Antibody substitutions against a PadR family regulator

The target is a PadR family transcriptional regulator from Halosegnis longus.

Target sequence: MTAPADTELTRFQLHLLATVADTPAKGTAIQTQLETQYGSLGHARIYQNLDSLVEAGYVEKRPLDGRTNQYRLTDAGHEILAQEASFLIRYTTLEHPSEATRDDAADS

Starting antibody Fv, numbered sequentially along each chain: VH: QVQLVQSGAELKKPGSSVKVSCKASGYEYTSKYMNWVKQAPGQGLEWIGRIDIGWGDAHYNQDFKDKATLTVDKSTNTAYMELSSLRSEDTAVYYCARQKFLFLDDWGQGTLVTVSS VL: DIQMTQSPSTLSASVGDRVTITCKASENIEVLLSWYQQKPGKAPKLLIYGAKLLATGVPSRFSGSGSGTDFTLTISSLQPDDFATYYCGQLNYRPATFGQGTKVEVK

Predicted structure:
Amino acid sequence: MTAPADTELTRFQLHLLATVADTPAKGTAIQTQLETQYGSLGHARIYQNLDSLVEAGYVEKRPLDGRTNQYRLTDAGHEILAQEASFLIRYTTLEHPSEATRDDAADS
Amino acid sequence: QVQLVQSGAELKKPGSSVKVSCKASGYEYTSKYMNWVKQAPGQGLEWIGRIDIGWGDAHYNQDFKDKATLTVDKSTNTAYMELSSLRSEDTAVYYCARQKFLFLDDWGQGTLVTVSS
Amino acid sequence: DIQMTQSPSTLSASVGDRVTITCKASENIEVLLSWYQQKPGKAPKLLIYGAKLLATGVPSRFSGSGSGTDFTLTISSLQPDDFATYYCGQLNYRPATFGQGTKVEVK
Repeated sequence: MTAPADTELTRFQLHLLATVADTPAKGTAIQTQLETQYGSLGHARIYQNLDSLVEAGYVEKRPLDGRTNQYRLTDAGHEILAQEASFLIRYTTLEHPSEATRDDAADS
Repeated sequence: QVQLVQSGAELKKPGSSVKVSCKASGYEYTSKYMNWVKQAPGQGLEWIGRIDIGWGDAHYNQDFKDKATLTVDKSTNTAYMELSSLRSEDTAVYYCARQKFLFLDDWGQGTLVTVSS
Repeated sequence: DIQMTQSPSTLSASVGDRVTITCKASENIEVLLSWYQQKPGKAPKLLIYGAKLLATGVPSRFSGSGSGTDFTLTISSLQPDDFATYYCGQLNYRPATFGQGTKVEVK
């Protein structure tokens, strides 16, 4: 069992964390990227959850130009993302219908 | 469509330095780590370090922290590795490789650095 | 540092053979293992990530398995294009480390 960090992540926060890992940038770029999966998202929802990830120690932010921030994963953020990804990969079964048919043609 | 094109082969004398470039095309510059890998003649792969392309922070294998310096130029989408105080043991092919999550999914063609008296 | 030990170091095989290469990590790396293929004079190419997931464009005769410390790369029916050196690697723990390589050569 993977030990959780101090705070359990919601699925949205996990997806946001993964988005930051892929697009370490200012919040508007991260929002645009996440919206490709979620459709329109509220500005407050994105920034409240980014701030939660910063407080949890999974994301860091720094000023970009006095009005905007850049975001990226901390080492802890990479670790929790790696743990979550490993869990999903470990229990994923990859079977293709053509392989099953080819494997036992006599049974079919 | 990611392509990583490295600078050409270098012939260097002991004690000099070399700067290898790795230019990326076909993907967003700021979203990935760039890794550097050494392969000495007839040998396997040895990780040198990685640099966060967007933030410029580098992380090094302890064995290379006094040998290699990693930098990026975001305006040209180019990563650099400088090797200092070259010795014959530094003769190798050096690869840049883009990191996706925890895997190296695209590799440059390699740069041969030869150090000889 | 996590040591990655491959076996065998060299393997002689014929077209059509089933080829099995193993990689052992000195510590638990879960499923965070990749396999790379390298042909002479060429850069390595990602074959498998997450121990068992095929990279884009990799033929289905390649498969990977394992978790924890013991991992296997299998080529179900060796083709002429598969004579190459294969490396396992992990990047989750610093420093990133690779196995010493397994050369698959013509029998």

All structures and binding changes here are computed predictions, not laboratory measurements.

Where S to I is made at heavy position 31, in CDR-H1, predicted affinity climbs. The serine grazes target D22 and P24, and the isoleucine only P24. Elsewhere, heavy W55 gains packing on target A25, while light V31 leaves target R90. These small changes do not clearly explain the gain. This candidate becomes the parent sequence.

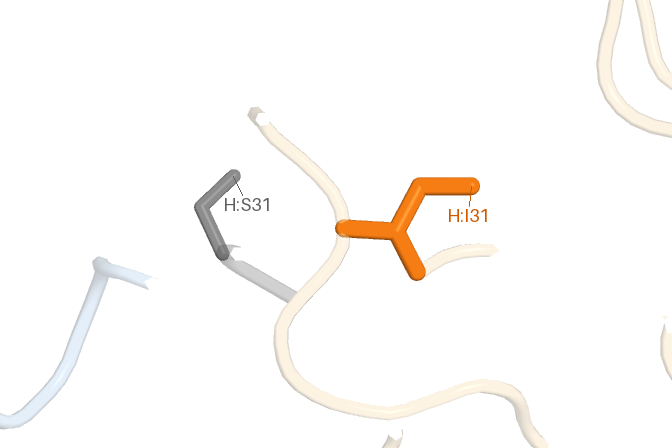
S to I at heavy 31, with the old binder laid onto the new pose and no target residue near enough to draw; close-ups show old side chains gray, new ones orange and target residues blue. Here and below, any dashes link polar atoms that lie close in one sampled model; a bond that most other predictions lack is treated as absent in the text.

Set against the parent sequence, W to D at heavy position 55, in CDR-H2, gives far inferior predicted binding. The tryptophan lies against target A25 and the strand residues E60, R62, Q70, Y71 and R72. With aspartate, no reliable pose emerges. A small charged group probably cannot cover this broad surface, so tryptophan stays.

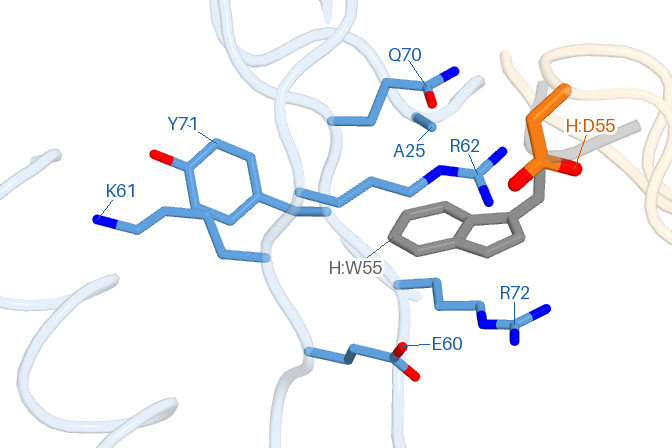
W to D at heavy 55, laid onto the parent's pose, with target A25, E60 to R62 and Q70 to R72.

If V to P were made at light position 31, in CDR-L1, binding would probably be unaffected. Both small nonpolar residues rest on target S86 and I89, which may explain the tolerance. Heavy W55 loses target A25 and light L53 loses target I89 at no evident cost. Valine is retained.

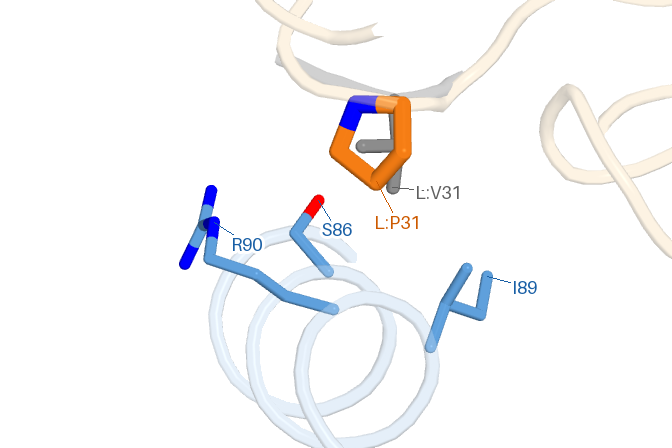
V to P at light 31, with target S86, I89 and R90.

The next candidate combines K to D at heavy 32, W to E at heavy 55, F to L at heavy 101 and Y to S at light 49. In short, its predicted binding is much worse, and it is set aside. No dependable pose is found. In the parent, heavy F101 packs on target L81, A82 and A85, while heavy K32 and light Y49 make only glancing contact. Another acid replacing heavy W55 is a plausible culprit, but the effects cannot be separated.

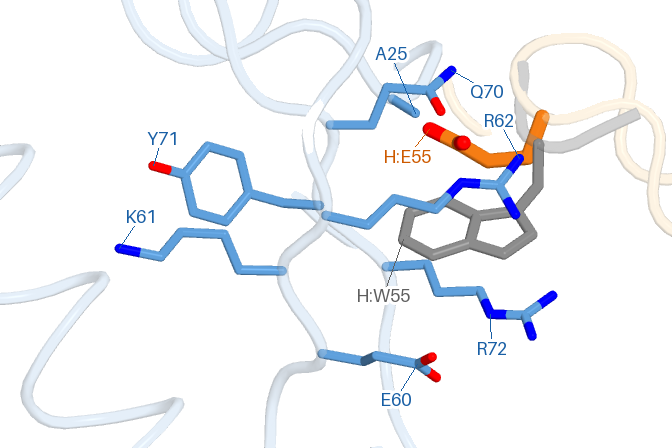
W to E at heavy 55, laid onto the parent's pose, with target A25, E60 to R62 and Q70 to R72.

Where Y to F at heavy 29, G to A at heavy 54, E to D at light 30 and R to K at light 94 are made together, predicted affinity falls. The pose shifts. Light D30 trades a hydrogen bond with target S86 for a salt bridge with R90, but light 94 loses its bridge to target D75, heavy 54 its backbone bond to target Q70, and heavy 29 its faint contact with target P24. No single substitution can be blamed, and the parent sequence stands.

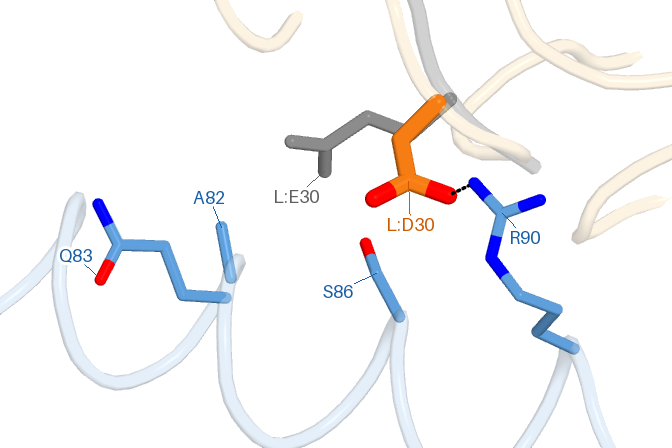
E to D at light 30, with target A82, Q83, S86 and R90.

The candidate with W to F at heavy position 55 is indistinguishable from the parent in predicted binding. Phenylalanine covers the same target residues and keeps the backbone hydrogen bond to R62, while heavy K32 gains bonds to the target backbone. Given the result with aspartate, a broad ring seems to matter more than tryptophan itself. The parent is unchanged.

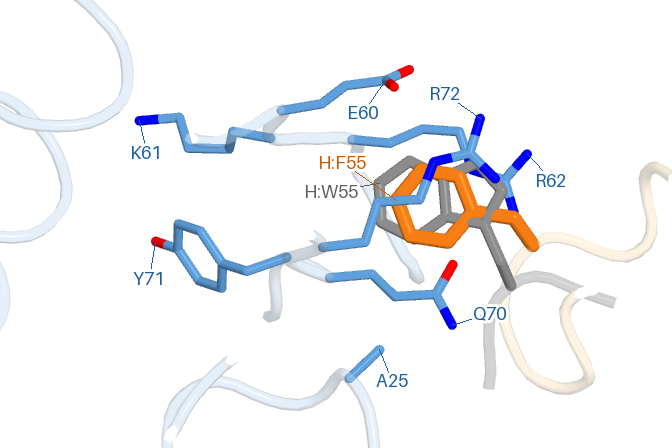
W to F at heavy 55, with target A25, E60 to R62 and Q70 to R72.

With L to M at heavy position 102, in CDR-H3, binding would probably be much the same. Leucine brushes target A82 and methionine brushes target H78, so neither appears to contribute much. Leucine stays.

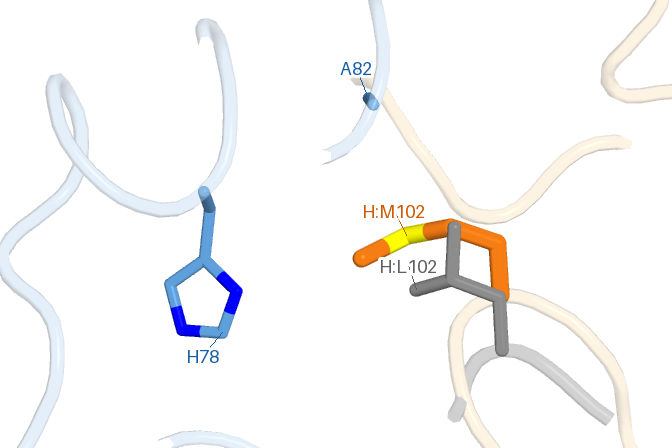
L to M at heavy 102, with target H78 and A82.

In a word, the prediction for R to H at light position 94, in CDR-L3, is neutral. Arginine forms a salt bridge with target D75, whereas histidine makes no lasting contact. The bridge seems dispensable, perhaps because ion pairs gain little over contact with water. Arginine is kept.

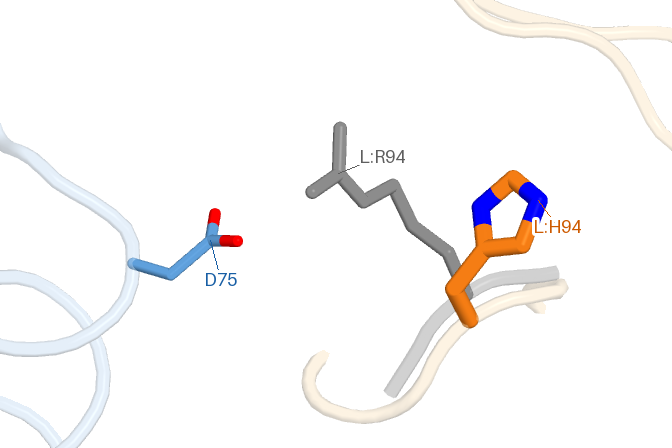
R to H at light 94, with target D75.

Where I to L is made at heavy position 31, predicted affinity drops sharply. Isoleucine only skims target P24, yet its isomer yields no trustworthy pose. Branching near the backbone may help shape the loop, though the contacts offer no explanation. Isoleucine remains.

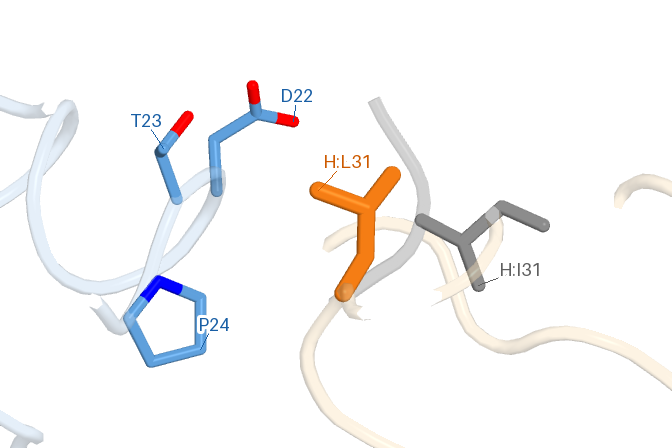
I to L at heavy 31, with target D22, T23 and P24.

Compared with the parent, E to D alone at light position 30 gives superior predicted binding. The shorter acid gives up the hydrogen bond to target S86, still packs there, and forms a salt bridge with target R90. Light S60 also gains a hydrogen bond to target D103. Aspartate probably places its charge better along this helix, a benefit hidden in the earlier combination. This is the new parent sequence.

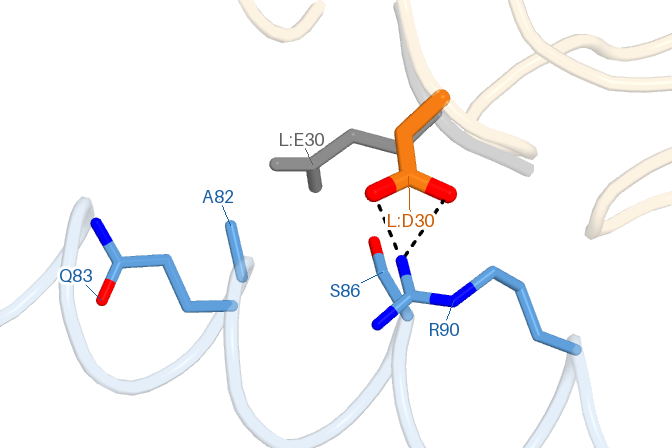
E to D at light 30, with target A82, Q83, S86 and R90.

If Y to F were made at heavy position 29, in CDR-H1, binding would probably be compromised. Neither residue holds a steady target contact, but the pose moves, parting heavy W55 from target A25 and light S60 from target D103. The tyrosine hydroxyl may support the loop indirectly, and it is kept.

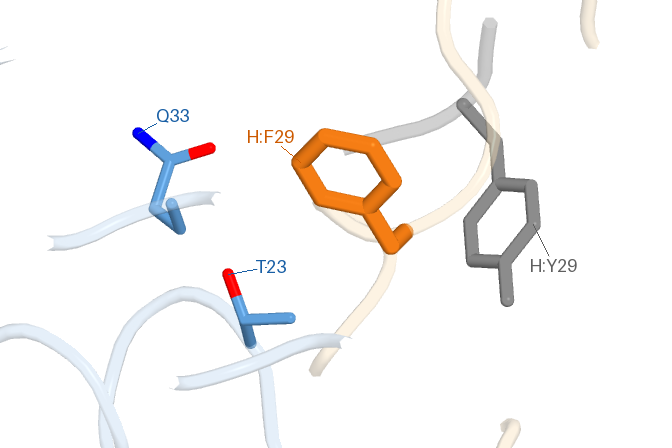
Y to F at heavy 29, the old binder laid onto the new pose, with target T23 and Q33.

Now take Y to M at heavy 29, K to V at heavy 32, L to N at light 54 and N to A at light 92. The predicted verdict is far worse, so none is adopted. No credible pose is obtained. In the parent, heavy K32 grazes the target around V20 to A25, light N92 grazes target A82, and the other two make no steady contact. Losing heavy Y29 may contribute, but the cause is unresolved.

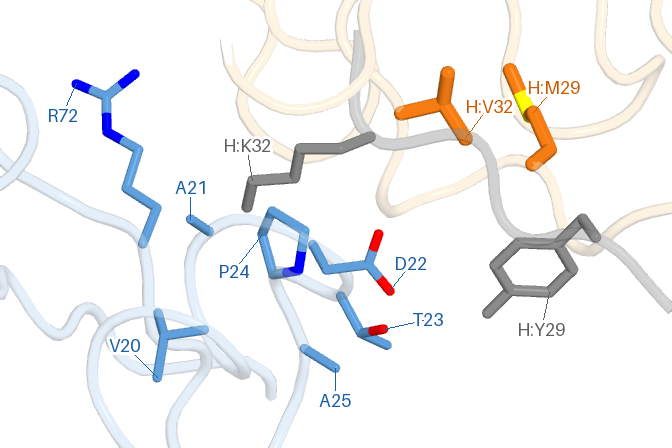
K to V at heavy 32 and Y to M at heavy 29, with target V20 to A25 and R72.

Where Y to F at heavy 29, K to I at heavy 100, D to E at light 30 and V to A at light 31 are combined, predicted affinity falls steeply. In a shifted pose, heavy 100 loses its salt bridge to target D22, which heavy K32 takes up, and light 30 loses its bridge to target R90. Light E30 and A31 hydrogen-bond to target S86, apparently without compensating. Earlier single substitutions cast suspicion on heavy F29 and light E30, but blame cannot be apportioned. The parent stands.

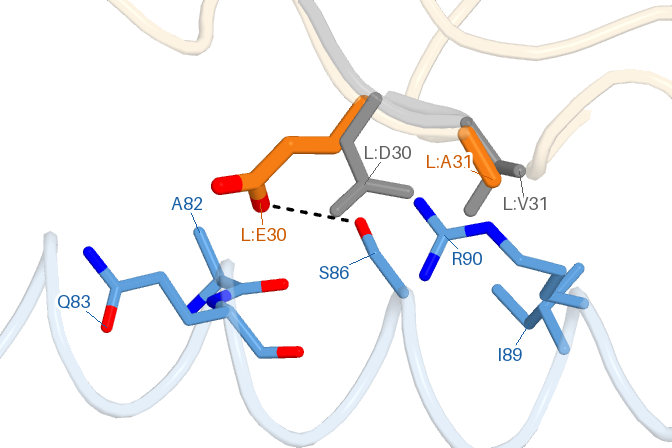
V to A at light 31 and D to E at light 30, the old binder laid onto the new pose, with target A82, Q83, S86, I89 and R90.

Against the parent, D to L at heavy position 52, in CDR-H2, shows inferior predicted binding. Aspartate pairs with the charge of target R72, whereas leucine can only pack against it. The pose shifts, and heavy G54 loses its backbone bond to target Q70. This salt bridge probably helps position the loop, so aspartate stays.

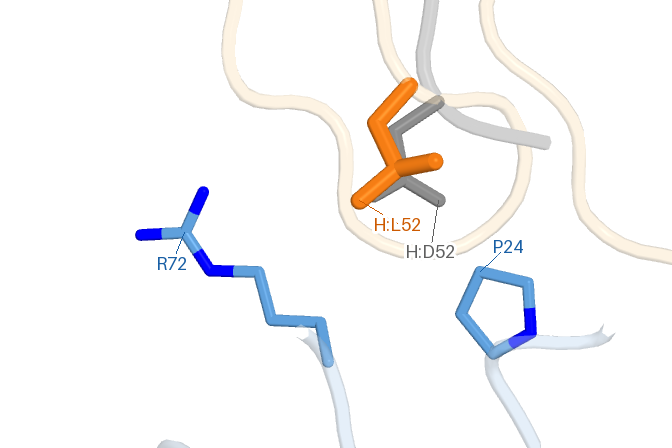
D to L at heavy 52, with target P24 and R72.

If G to A at heavy 54, L to F at light 32, Y to W at light 49 and N to Y at light 92 were made together, binding would probably be improved. Light F32 packs on target A82 and S86, which leucine only brushed. Light Y92 swaps a faint contact with target A82 for packing and a hydrogen bond with E79, and framework residue light W49 just reaches target I89. Heavy A54 loses the backbone bond to target Q70, while heavy K32 gains bonds to the backbone of target V20 and T23. Larger rings plausibly cover the helix better, though no substitution earns individual credit. All four enter the parent sequence.

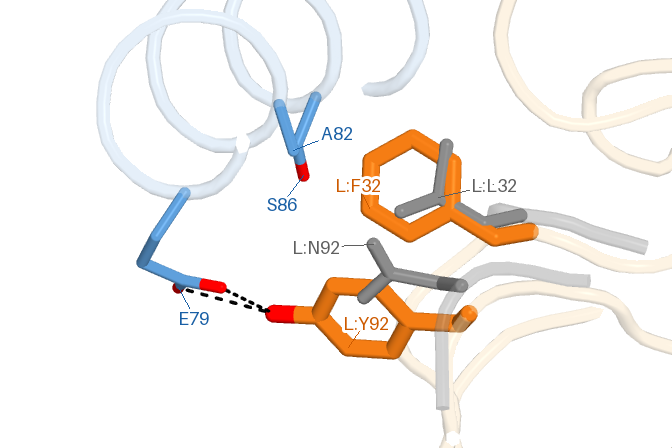
N to Y at light 92 and L to F at light 32, with target E79, A82 and S86.

For Y to W at heavy position 33, in CDR-H1, the one-word prediction is worse. Tyrosine packs on target H78 and hydrogen-bonds to it, while tryptophan holds no stable contact, and neighboring heavy K32 loses its bonds to the target backbone. The site seems to suit tyrosine's size and hydroxyl, so it stays.

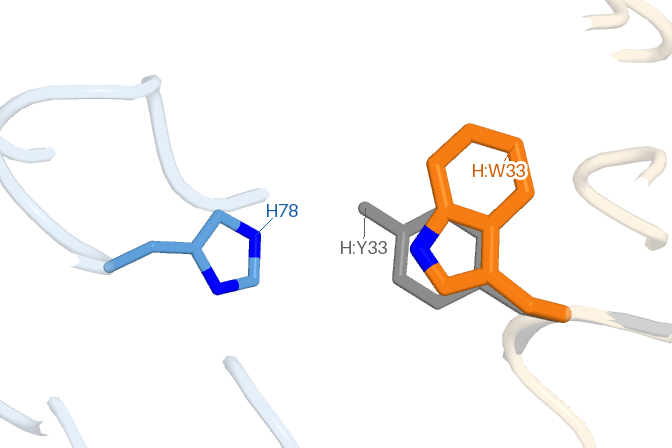
Y to W at heavy 33, with target H78.

Where Y to F at heavy position 29 is made in the current parent, predicted affinity plunges. Again neither residue steadily touches the target, but heavy K32 loses its bonds to target V20 and T23, and heavy W55 leaves target A25. This fits an indirect role in shaping CDR-H1, and tyrosine is retained.

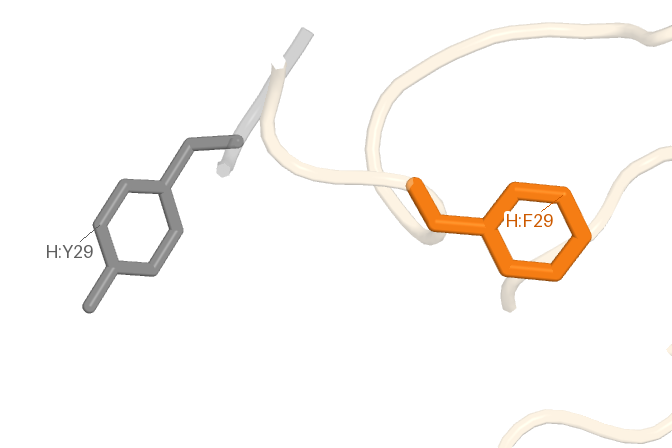
Y to F at heavy 29, the old binder laid onto the new pose, with no target residue near enough to draw.

The best design carries heavy I31 and A54 with light D30, F32, W49 and Y92. Its predicted binding is far better than that of the starting antibody, although the modelled interface is only moderately certain.

Final sequence: VH: QVQLVQSGAELKKPGSSVKVSCKASGYEYTIKYMNWVKQAPGQGLEWIGRIDIAWGDAHYNQDFKDKATLTVDKSTNTAYMELSSLRSEDTAVYYCARQKFLFLDDWGQGTLVTVSS VL: DIQMTQSPSTLSASVGDRVTITCKASENIDVFLSWYQQKPGKAPKLLIWGAKLLATGVPSRFSGSGSGTDFTLTISSLQPDDFATYYCGQLYYRPATFGQGTKVEVK

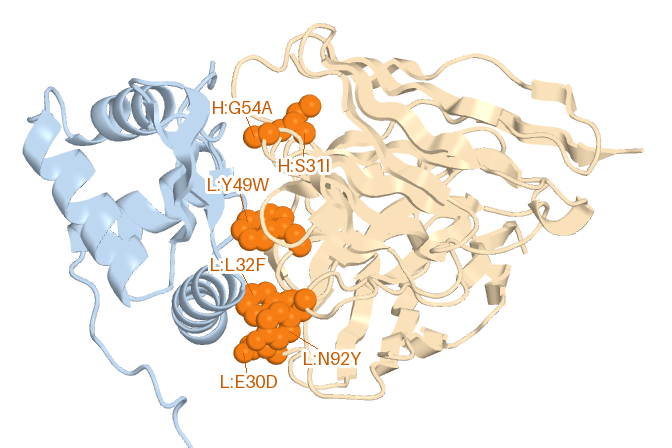
The final complex, target pale blue and binder pale orange, with side chains that differ from the start as orange spheres.

On the target's strands, the predictions favor an aromatic ring at heavy 55 and aspartate at heavy 52 facing R72, which heavy D57 also engages. Along the target helix, they favor tyrosine at heavy 33 for H78, a short acid at light 30 for R90, and a small nonpolar residue at light 31 for S86 and I89. Aromatics at light 32, 49 and 92 are supported only as a group with heavy A54. Heavy F101 on target A82 and A85, light K52 and L53 around target I89, and lysines at heavy 32 and 100 near target V20 to T23 also carry the modelled interface, though none is tested alone.

Light 94 and heavy 102 appear tolerant of the changes tried singly. The predictions argue against acids at heavy 55, leucine at heavy 31 or 52, tryptophan at heavy 33 and replacing heavy Y29. They favor keeping heavy Y29 and I31 even though both make little or no contact with the target.